One lysine stood out on the target, a Sel1 repeat protein from Bacteroidota. It sat on a helix near the N terminus, where the starting nanobody surrounded it with a tyrosine and a cluster of acidic side chains from CDR3.

Target sequence: MRKNKNFEKHKLYWLAFDHLKKSAYSGNPEGQYDYAQQFDSISFLGVNNPLYNPKKCIYWYTKSATGGYAEAYNNLADFYERGEGIRQDLKMSYELYKRGAELGSIRAKSNLEIFEKDINQGKYRL

Starting nanobody: QVQLVESGGGPVEAGGSLRLSCAASGRQKPQYYSAWFRQAPGKEREFLSVLNLKDGSTSIADSVKGRFTMSRDPAKITVYLQMNGLKPEDTAVYYCAANQRVLPYPPYDEEDYGDWGQGTQVTVSS

Backbone model:
Amino acid sequence: MRKNKNFEKHKLYWLAFDHLKKSAYSGNPEGQYDYAQQFDSISFLGVNNPLYNPKKCIYWYTKSATGGYAEAYNNLADFYERGEGIRQDLKMSYELYKRGAELGSIRAKSNLEIFEKDINQGKYRL
Amino acid sequence: QVQLVESGGGPVEAGGSLRLSCAASGRQKPQYYSAWFRQAPGKEREFLSVLNLKDGSTSIADSVKGRFTMSRDPAKITVYLQMNGLKPEDTAVYYCAANQRVLPYPPYDEEDYGDWGQGTQVTVSS
Repeated sequence: MRKNKNFEKHKLYWLAFDHLKKSAYSGNPEGQYDYAQQFDSISFLGVNNPLYNPKKCIYWYTKSATGGYAEAYNNLADFYERGEGIRQDLKMSYELYKRGAELGSIRAKSNLEIFEKDINQGKYRL
Repeated sequence: QVQLVESGGGPVEAGGSLRLSCAASGRQKPQYYSAWFRQAPGKEREFLSVLNLKDGSTSIADSVKGRFTMSRDPAKITVYLQMNGLKPEDTAVYYCAANQRVLPYPPYDEEDYGDWGQGTQVTVSS
């Protein structure tokens, strides 16, 4: 009987998914971030993740950010900026990018610079 | 989708060194893994190296171990491939790739990556 390489990956994925879920529910901010990513992995250009769920992303990224995990601020800000799974709120998005950058998220710092450029070019009004 | 841009390729003499860069441009989504692959003429894409952007750990293919090193700039969203002791067999198009999801297995396969750069040519002369 020939084993499918993808079958083994799916088994490992499910075991790790369960571990991430337990970590998230125990209140671990890094675990909450990692768990949220299982429902994300989608650019706003429509990449397929069969588990994609922006409301779960927002819920768990919010928990993670509240616990001080810097990268969660960046991801949460992006959802607010685009209004995906939540009503668009550019003021909230801006504050979340700023907080993520303050806490050391390199990606939040980069996105904050782009966001500020968009403000200066009149694309956004706060 | 994030736009990945490789640079630093070009002609080099056998025994020489090159440092490839991969920069992300546009609105940044978190990338969990960053990787280098290469494709020589008439061959399949070959895995070279992967960096876990969360903890900074790296893995490198046995074929280039001891000669190639992957790293990142802690202040920028940029990853590097340092290539030493280059051989004519290293002639290929070099690609950077990115994955936004935590995976419970080492992401050594090209199918594990959703974002790809356009590639940079490395040509090693005798």

That lysine was K9, with both chains numbered sequentially rather than by an antibody scheme. CDR3 also lay against the target's L12, Y13 and A16, while CDR1 reached later helices around N75, E81 and R107. All structures and binding changes described here came from computational prediction, not from experiment. Each mutant carried one substitution and was compared with the template, the best design up to that point.

## Mutant 1: position 27

The first substitution was R to I at position 27, in CDR1. The arginine had packed against the target's E81 and I114 and formed salt bridges with E81 and D118.

This change was expected to reduce affinity. The mutant could not be placed reliably, so its contacts were unknown. Isoleucine might suit a nonpolar neighbour such as I114, but it cannot pair with carboxylates, which probably mattered more. The starting design remained the template.

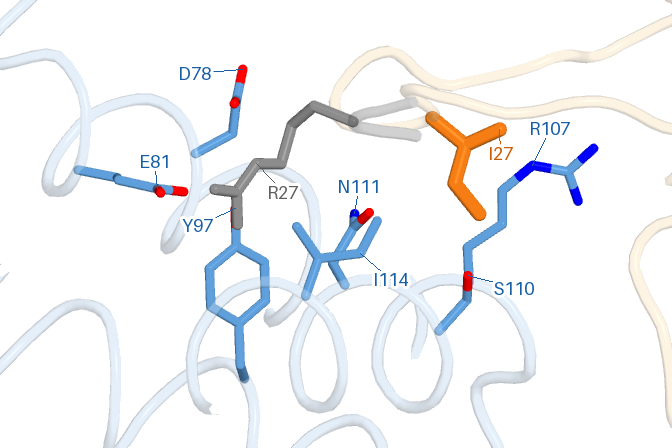
R to I at position 27, laid onto the template's pose near E81 and I114, with the old side chain gray, the new one orange and target residues blue. Throughout, dashed lines are the polar contacts of just the one model drawn; only those that persist from model to model count as bonds in the text.

## Mutant 2: position 100

In CDR3 came Q to V at position 100. The glutamine had been linked to the target's Q37 by a backbone hydrogen bond.

Predicted affinity stayed about level, and the substitution was not kept. Valine rested against the target's I42, and the bond to Q37 was no longer seen. A small hydrophobic contact may have compensated for the polar one.

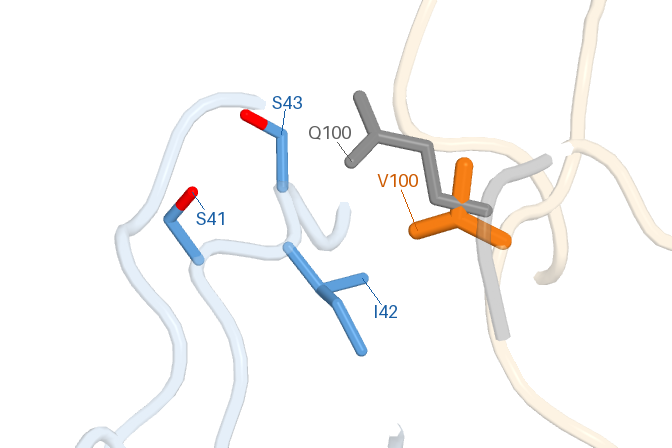
Q to V at position 100, beside the target's S41, I42 and S43.

## Mutant 3: position 27

Next was R to Q at position 27, again replacing the arginine that lay against the target's I114 and paired with E81 and D118.

The mutant was expected to be a weaker binder and was set aside. No dependable binding pose emerged. Glutamine can donate hydrogen bonds, but it is shorter and uncharged, so polarity alone seemed insufficient beside these acids.

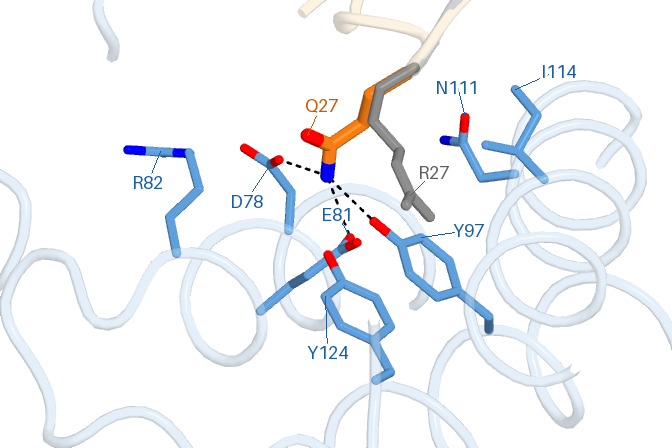
R to Q at position 27, with the target's D78, E81 and I114.

## Mutant 4: position 27

With R to N at position 27, a still shorter amide replaced the arginine facing the target's E81, I114 and D118.

This too was expected to hurt, and the binding geometry was again uncertain. Isoleucine, glutamine and asparagine all lacked arginine's reach and positive charge, the likeliest common explanation. The template kept R27.

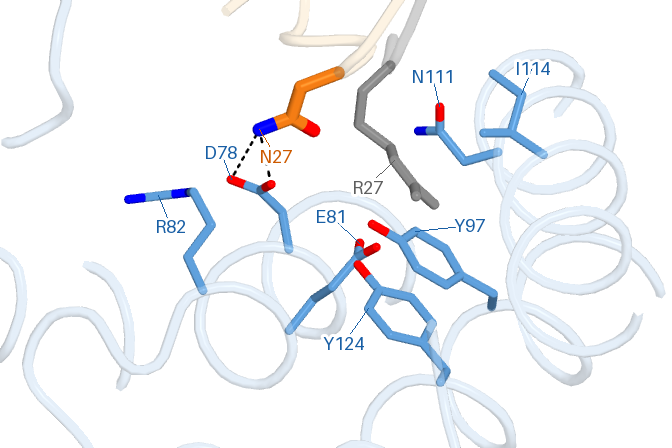
R to N at position 27, near the target's E81, N111 and I114.

## Mutant 5: position 104

The substitution P to R at position 104 removed a CDR3 proline that had nestled against the target's L12, Y13 and A16.

It was expected to reduce affinity sharply, left no trustworthy pose and was discarded. That stretch of helix was largely nonpolar, and covering it with a charged group would probably cost hydration without offering a partner in return.

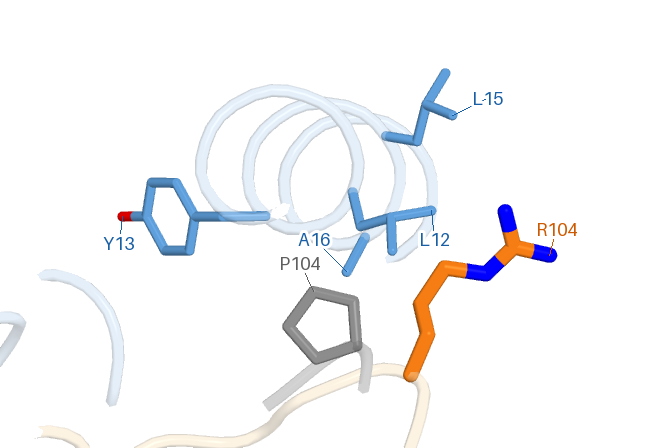
P to R at position 104, against the target's L12, Y13 and A16.

## Mutant 6: position 111

Further along CDR3 came E to D at position 111. The glutamate had formed a salt bridge with the target's K9.

The substitution was expected to make little difference, so the template stood. Aspartate instead lay against the target's R2, formed a salt bridge with it, and made a backbone-to-backbone hydrogen bond with G46. The shorter acid had apparently exchanged one basic partner for another.

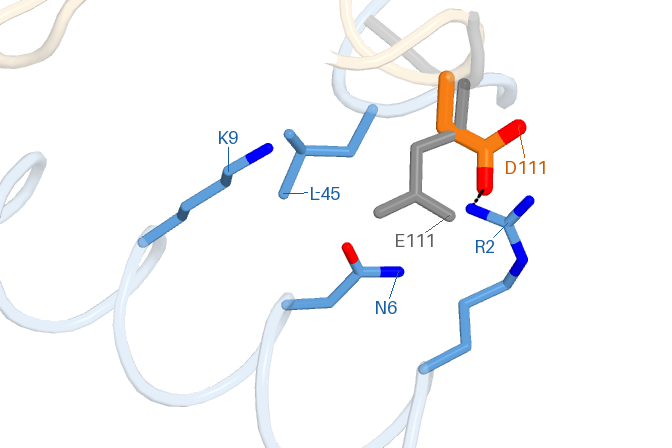
E to D at position 111, with the target's R2, K9 and L45.

## Mutant 7: position 30

Back in CDR1, the substitution was P to L at position 30. The proline had rested on the target's N75.

Leucine was expected to enhance affinity, and this mutant became the template. The new side chain packed against the target's Y33, E71 and R107. An aromatic ring and the carbon stems of charged residues can together form a nonpolar surface, which leucine's longer reach probably exploited.

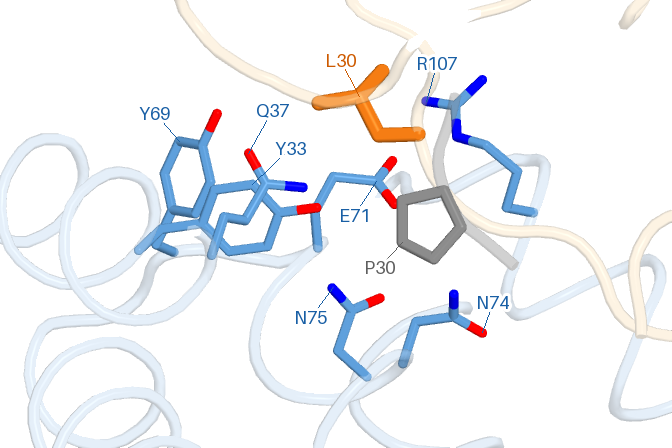
P to L at position 30, among the target's Y33, E71, N75 and R107.

## Mutant 8: position 101

CDR3 received R to L at position 101. The arginine had hydrogen-bonded to the target's Y13 and packed against Y13, I42 and F44.

This mutant was expected to bind about as well as the template and was not adopted. Leucine gave up Y13, kept I42 and F44, and added Q37 and Q38. Elsewhere, the binder's Y32 met the target's Y33, and its E111 made a backbone-to-backbone hydrogen bond with the target's L45. These gains may have balanced the lost contact.

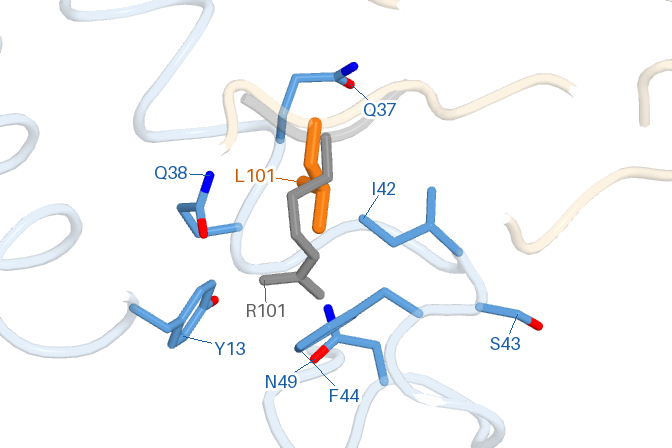
R to L at position 101, near the target's Y13, Q38, I42 and F44.

## Mutant 9: position 104

With P to F at position 104, an aromatic ring replaced the proline, which in this template touched the target's L12 and A16.

No real change in affinity was expected, and proline stayed. Phenylalanine packed against the target's A16 and H19, while the binder's Y32 gained contact with the target's Q37. Taken with the arginine mutant, this suggested that the position tolerated bulk provided it was nonpolar.

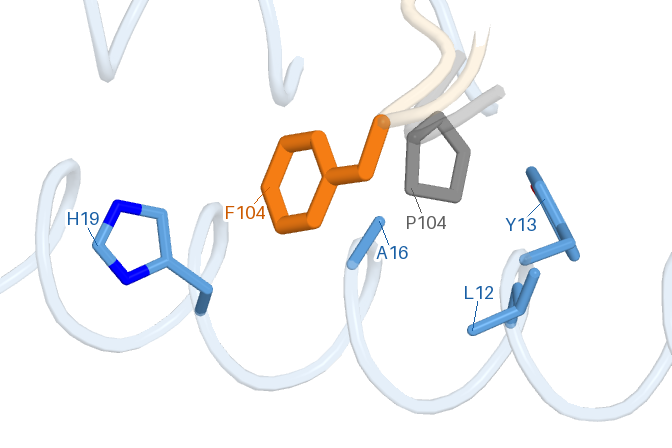
P to F at position 104, beside the target's L12, A16 and H19.

## Mutant 10: position 114

Near the end of CDR3 came G to S at position 114. The glycine had only grazed the target's S43.

The substitution was expected to help and was carried into the template alongside L30. Serine itself merely brushed the target's I42 and S43, so its own contacts hardly explained the gain. The binder's R101, however, acquired a hydrogen bond to the backbone of the target's I42. Replacing a flexible glycine may have steadied the loop.

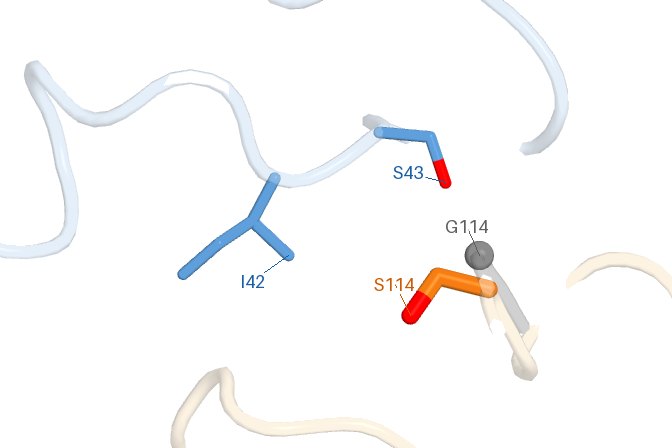
G to S at position 114, next to the target's I42 and S43.

## Mutant 11: position 105

The substitution Y to F at position 105 removed just a hydroxyl from a CDR3 ring that had packed against the target's K9 and L12.

The mutant was expected to be a much weaker binder and was dropped. Phenylalanine retained only L12. The binder's R101 lost its hydrogen bonds to the target's Y13 and I42 backbone, and its E111 left L45. New links from binder K29 to target D40 and R107, and from R101 to N49, apparently did not compensate. The hydroxyl may have helped position CDR3, although no hydrogen bond of its own to the target was evident.

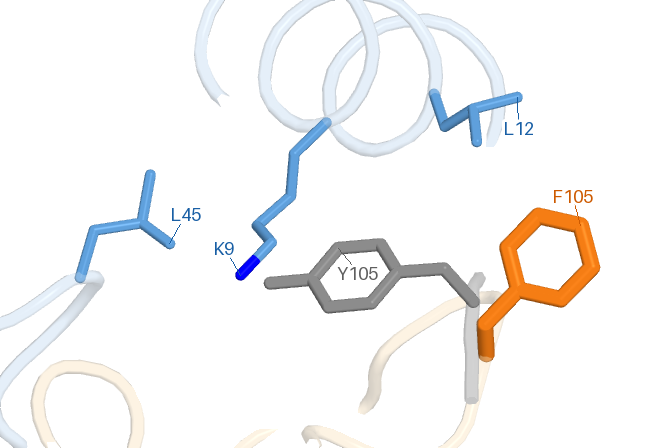
Y to F at position 105, with the target's K9, L12 and L45.

## Mutant 12: position 30

Next, L to P at position 30 restored the original residue, now with S114 present. The leucine had been packing against the target's Y33 and E71.

Reversal was expected to hurt considerably, so leucine stayed. Proline lay against the target's Q37 and N75. The binder's K29 and Q31 gained hydrogen bonds to the target's R107, but K29 lost its salt bridge with D78 and R27 left N111. Leucine therefore seemed to influence how the surrounding loop sat.

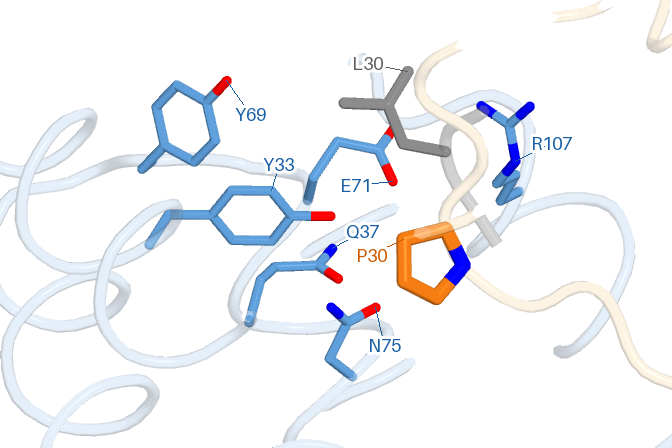
L to P at position 30, near the target's Y33, Q37, E71 and N75.

## Mutant 13: position 32

Also in CDR1 came Y to R at position 32. In this template, the tyrosine had no persistent contact with the target.

The mutant was expected to be a stronger binder and became the template. Arginine formed salt bridges with the target's E30 and D34. The binder's Q28 also gained a hydrogen bond to the target's S110, and its R101 one to the backbone of S43. Bringing a long, positive side chain to an acidic helix face was the likely benefit.

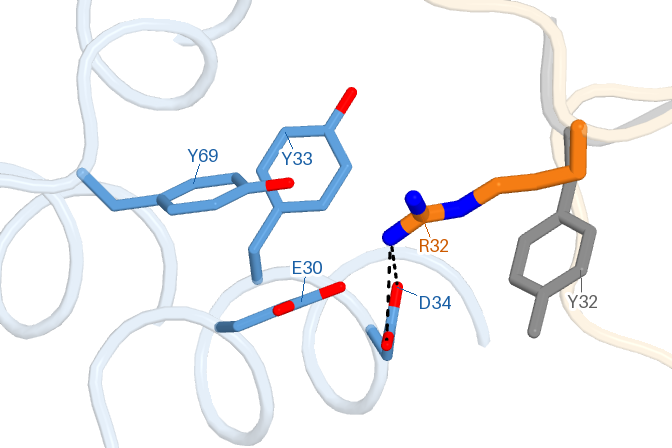
Y to R at position 32, facing the target's E30, Y33 and D34.

## Mutant 14: position 30

The substitution L to I at position 30 exchanged isomers where leucine had touched the target's Y33, E71 and R107.

It was expected to reduce affinity greatly and was rejected. Isoleucine kept Y33 and E71 but missed R107. The binder's R101 shifted from the target's I42 and S43 to F44, and its E111 lost the salt bridge with K9, although binder K29 and Q100 gained links to target D40 and Q37. Branching nearer the backbone may have spoiled the fit. With proline also disfavoured, shape seemed to matter beyond hydrophobicity.

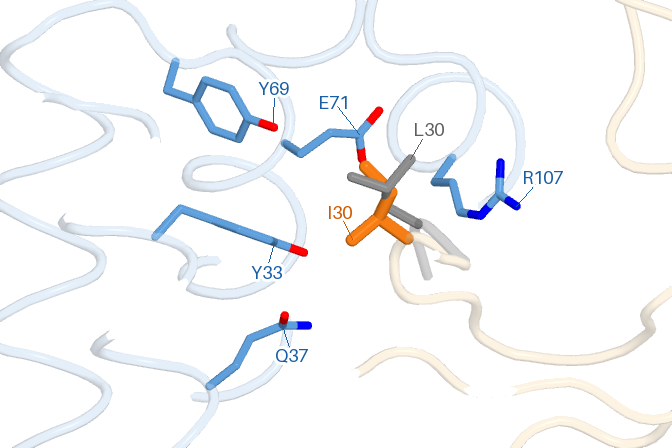
L to I at position 30, among the target's Y33, E71 and R107.

## Mutant 15: position 28

CDR1 then received Q to I at position 28. The glutamine had packed against the target's R107, hydrogen-bonded to S110, and made backbone hydrogen bonds to N74 and N111.

A far weaker binder was expected, and glutamine was retained. Isoleucine preserved the packing and backbone bonds but lost S110. The binder's L30 also left the target's Y33 and E71, and R32 lost E30, while K29 gained D40 and R101 gained F44. The amide probably helped hold CDR1 in register.

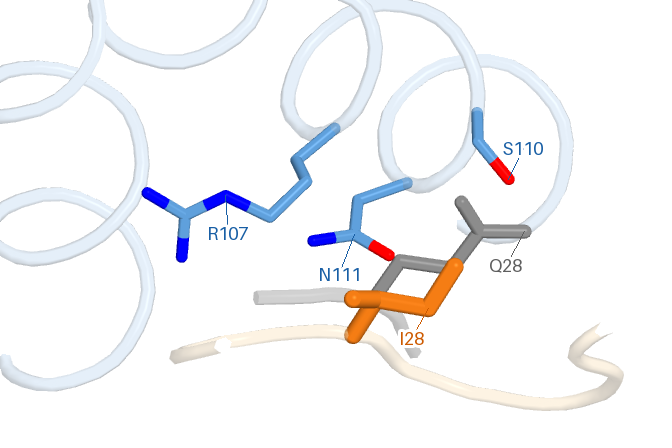
Q to I at position 28, beside the target's R107, S110 and N111.

## Mutant 16: position 112

In CDR3, D to N at position 112 neutralised an aspartate that had formed a salt bridge with the target's K9.

This was expected to hurt badly, and the template was unchanged. Asparagine found no lasting partner. The binder's D109 lost its salt bridge with the target's K5, and E111 lost its backbone bond to G46, though binder K29 and S114 gained target D40 and S43. Since asparagine matches aspartate in size, the missing charge was the probable cause.

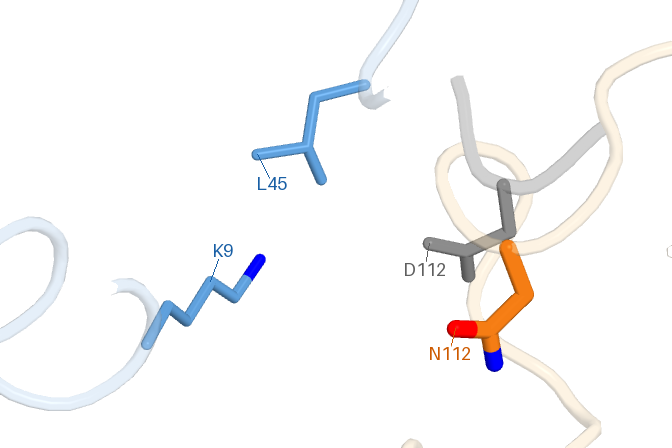
D to N at position 112, with the target's K9 and L45.

## The resulting design

The best design overall was mutant 13, combining P to L at position 30, Y to R at position 32 and G to S at position 114. It was expected to be a much stronger binder than the starting nanobody, and its interface was modelled with confidence.

Final nanobody: QVQLVESGGGPVEAGGSLRLSCAASGRQKLQRYSAWFRQAPGKEREFLSVLNLKDGSTSIADSVKGRFTMSRDPAKITVYLQMNGLKPEDTAVYYCAANQRVLPYPPYDEEDYSDWGQGTQVTVSS

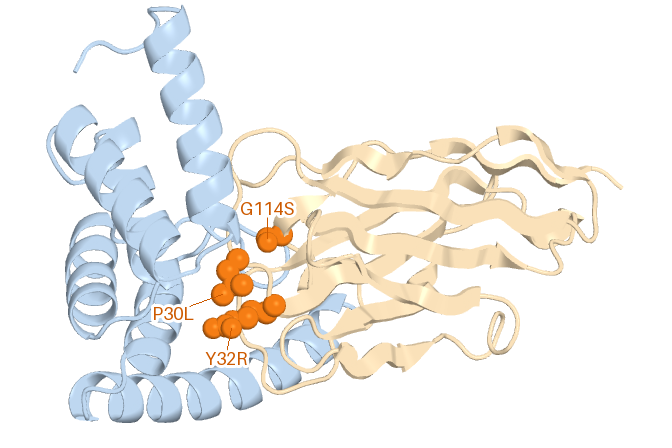
The whole final complex, with the target pale blue, the binder pale orange and the side chains that differ from the start as orange spheres.

In CDR1, the predictions favored arginine at position 27 for the target's E81 and D118, and at position 32 for its E30 and D34. Between these, they favored glutamine at position 28, bonding to the target's S110, and leucine at position 30, against its Y33, E71 and R107.

In CDR3, they favored aspartate at position 112 and tyrosine at position 105 around the target's K9, a nonpolar residue at position 104 over its A16, and serine over glycine at position 114. Positions 100, 101 and 111 each tolerated the alternative tried. The changes they warned against were neutralising position 27 or 112, placing arginine at 104, removing the polar group at 28 or 105, and replacing the leucine at 30, even with its isomer.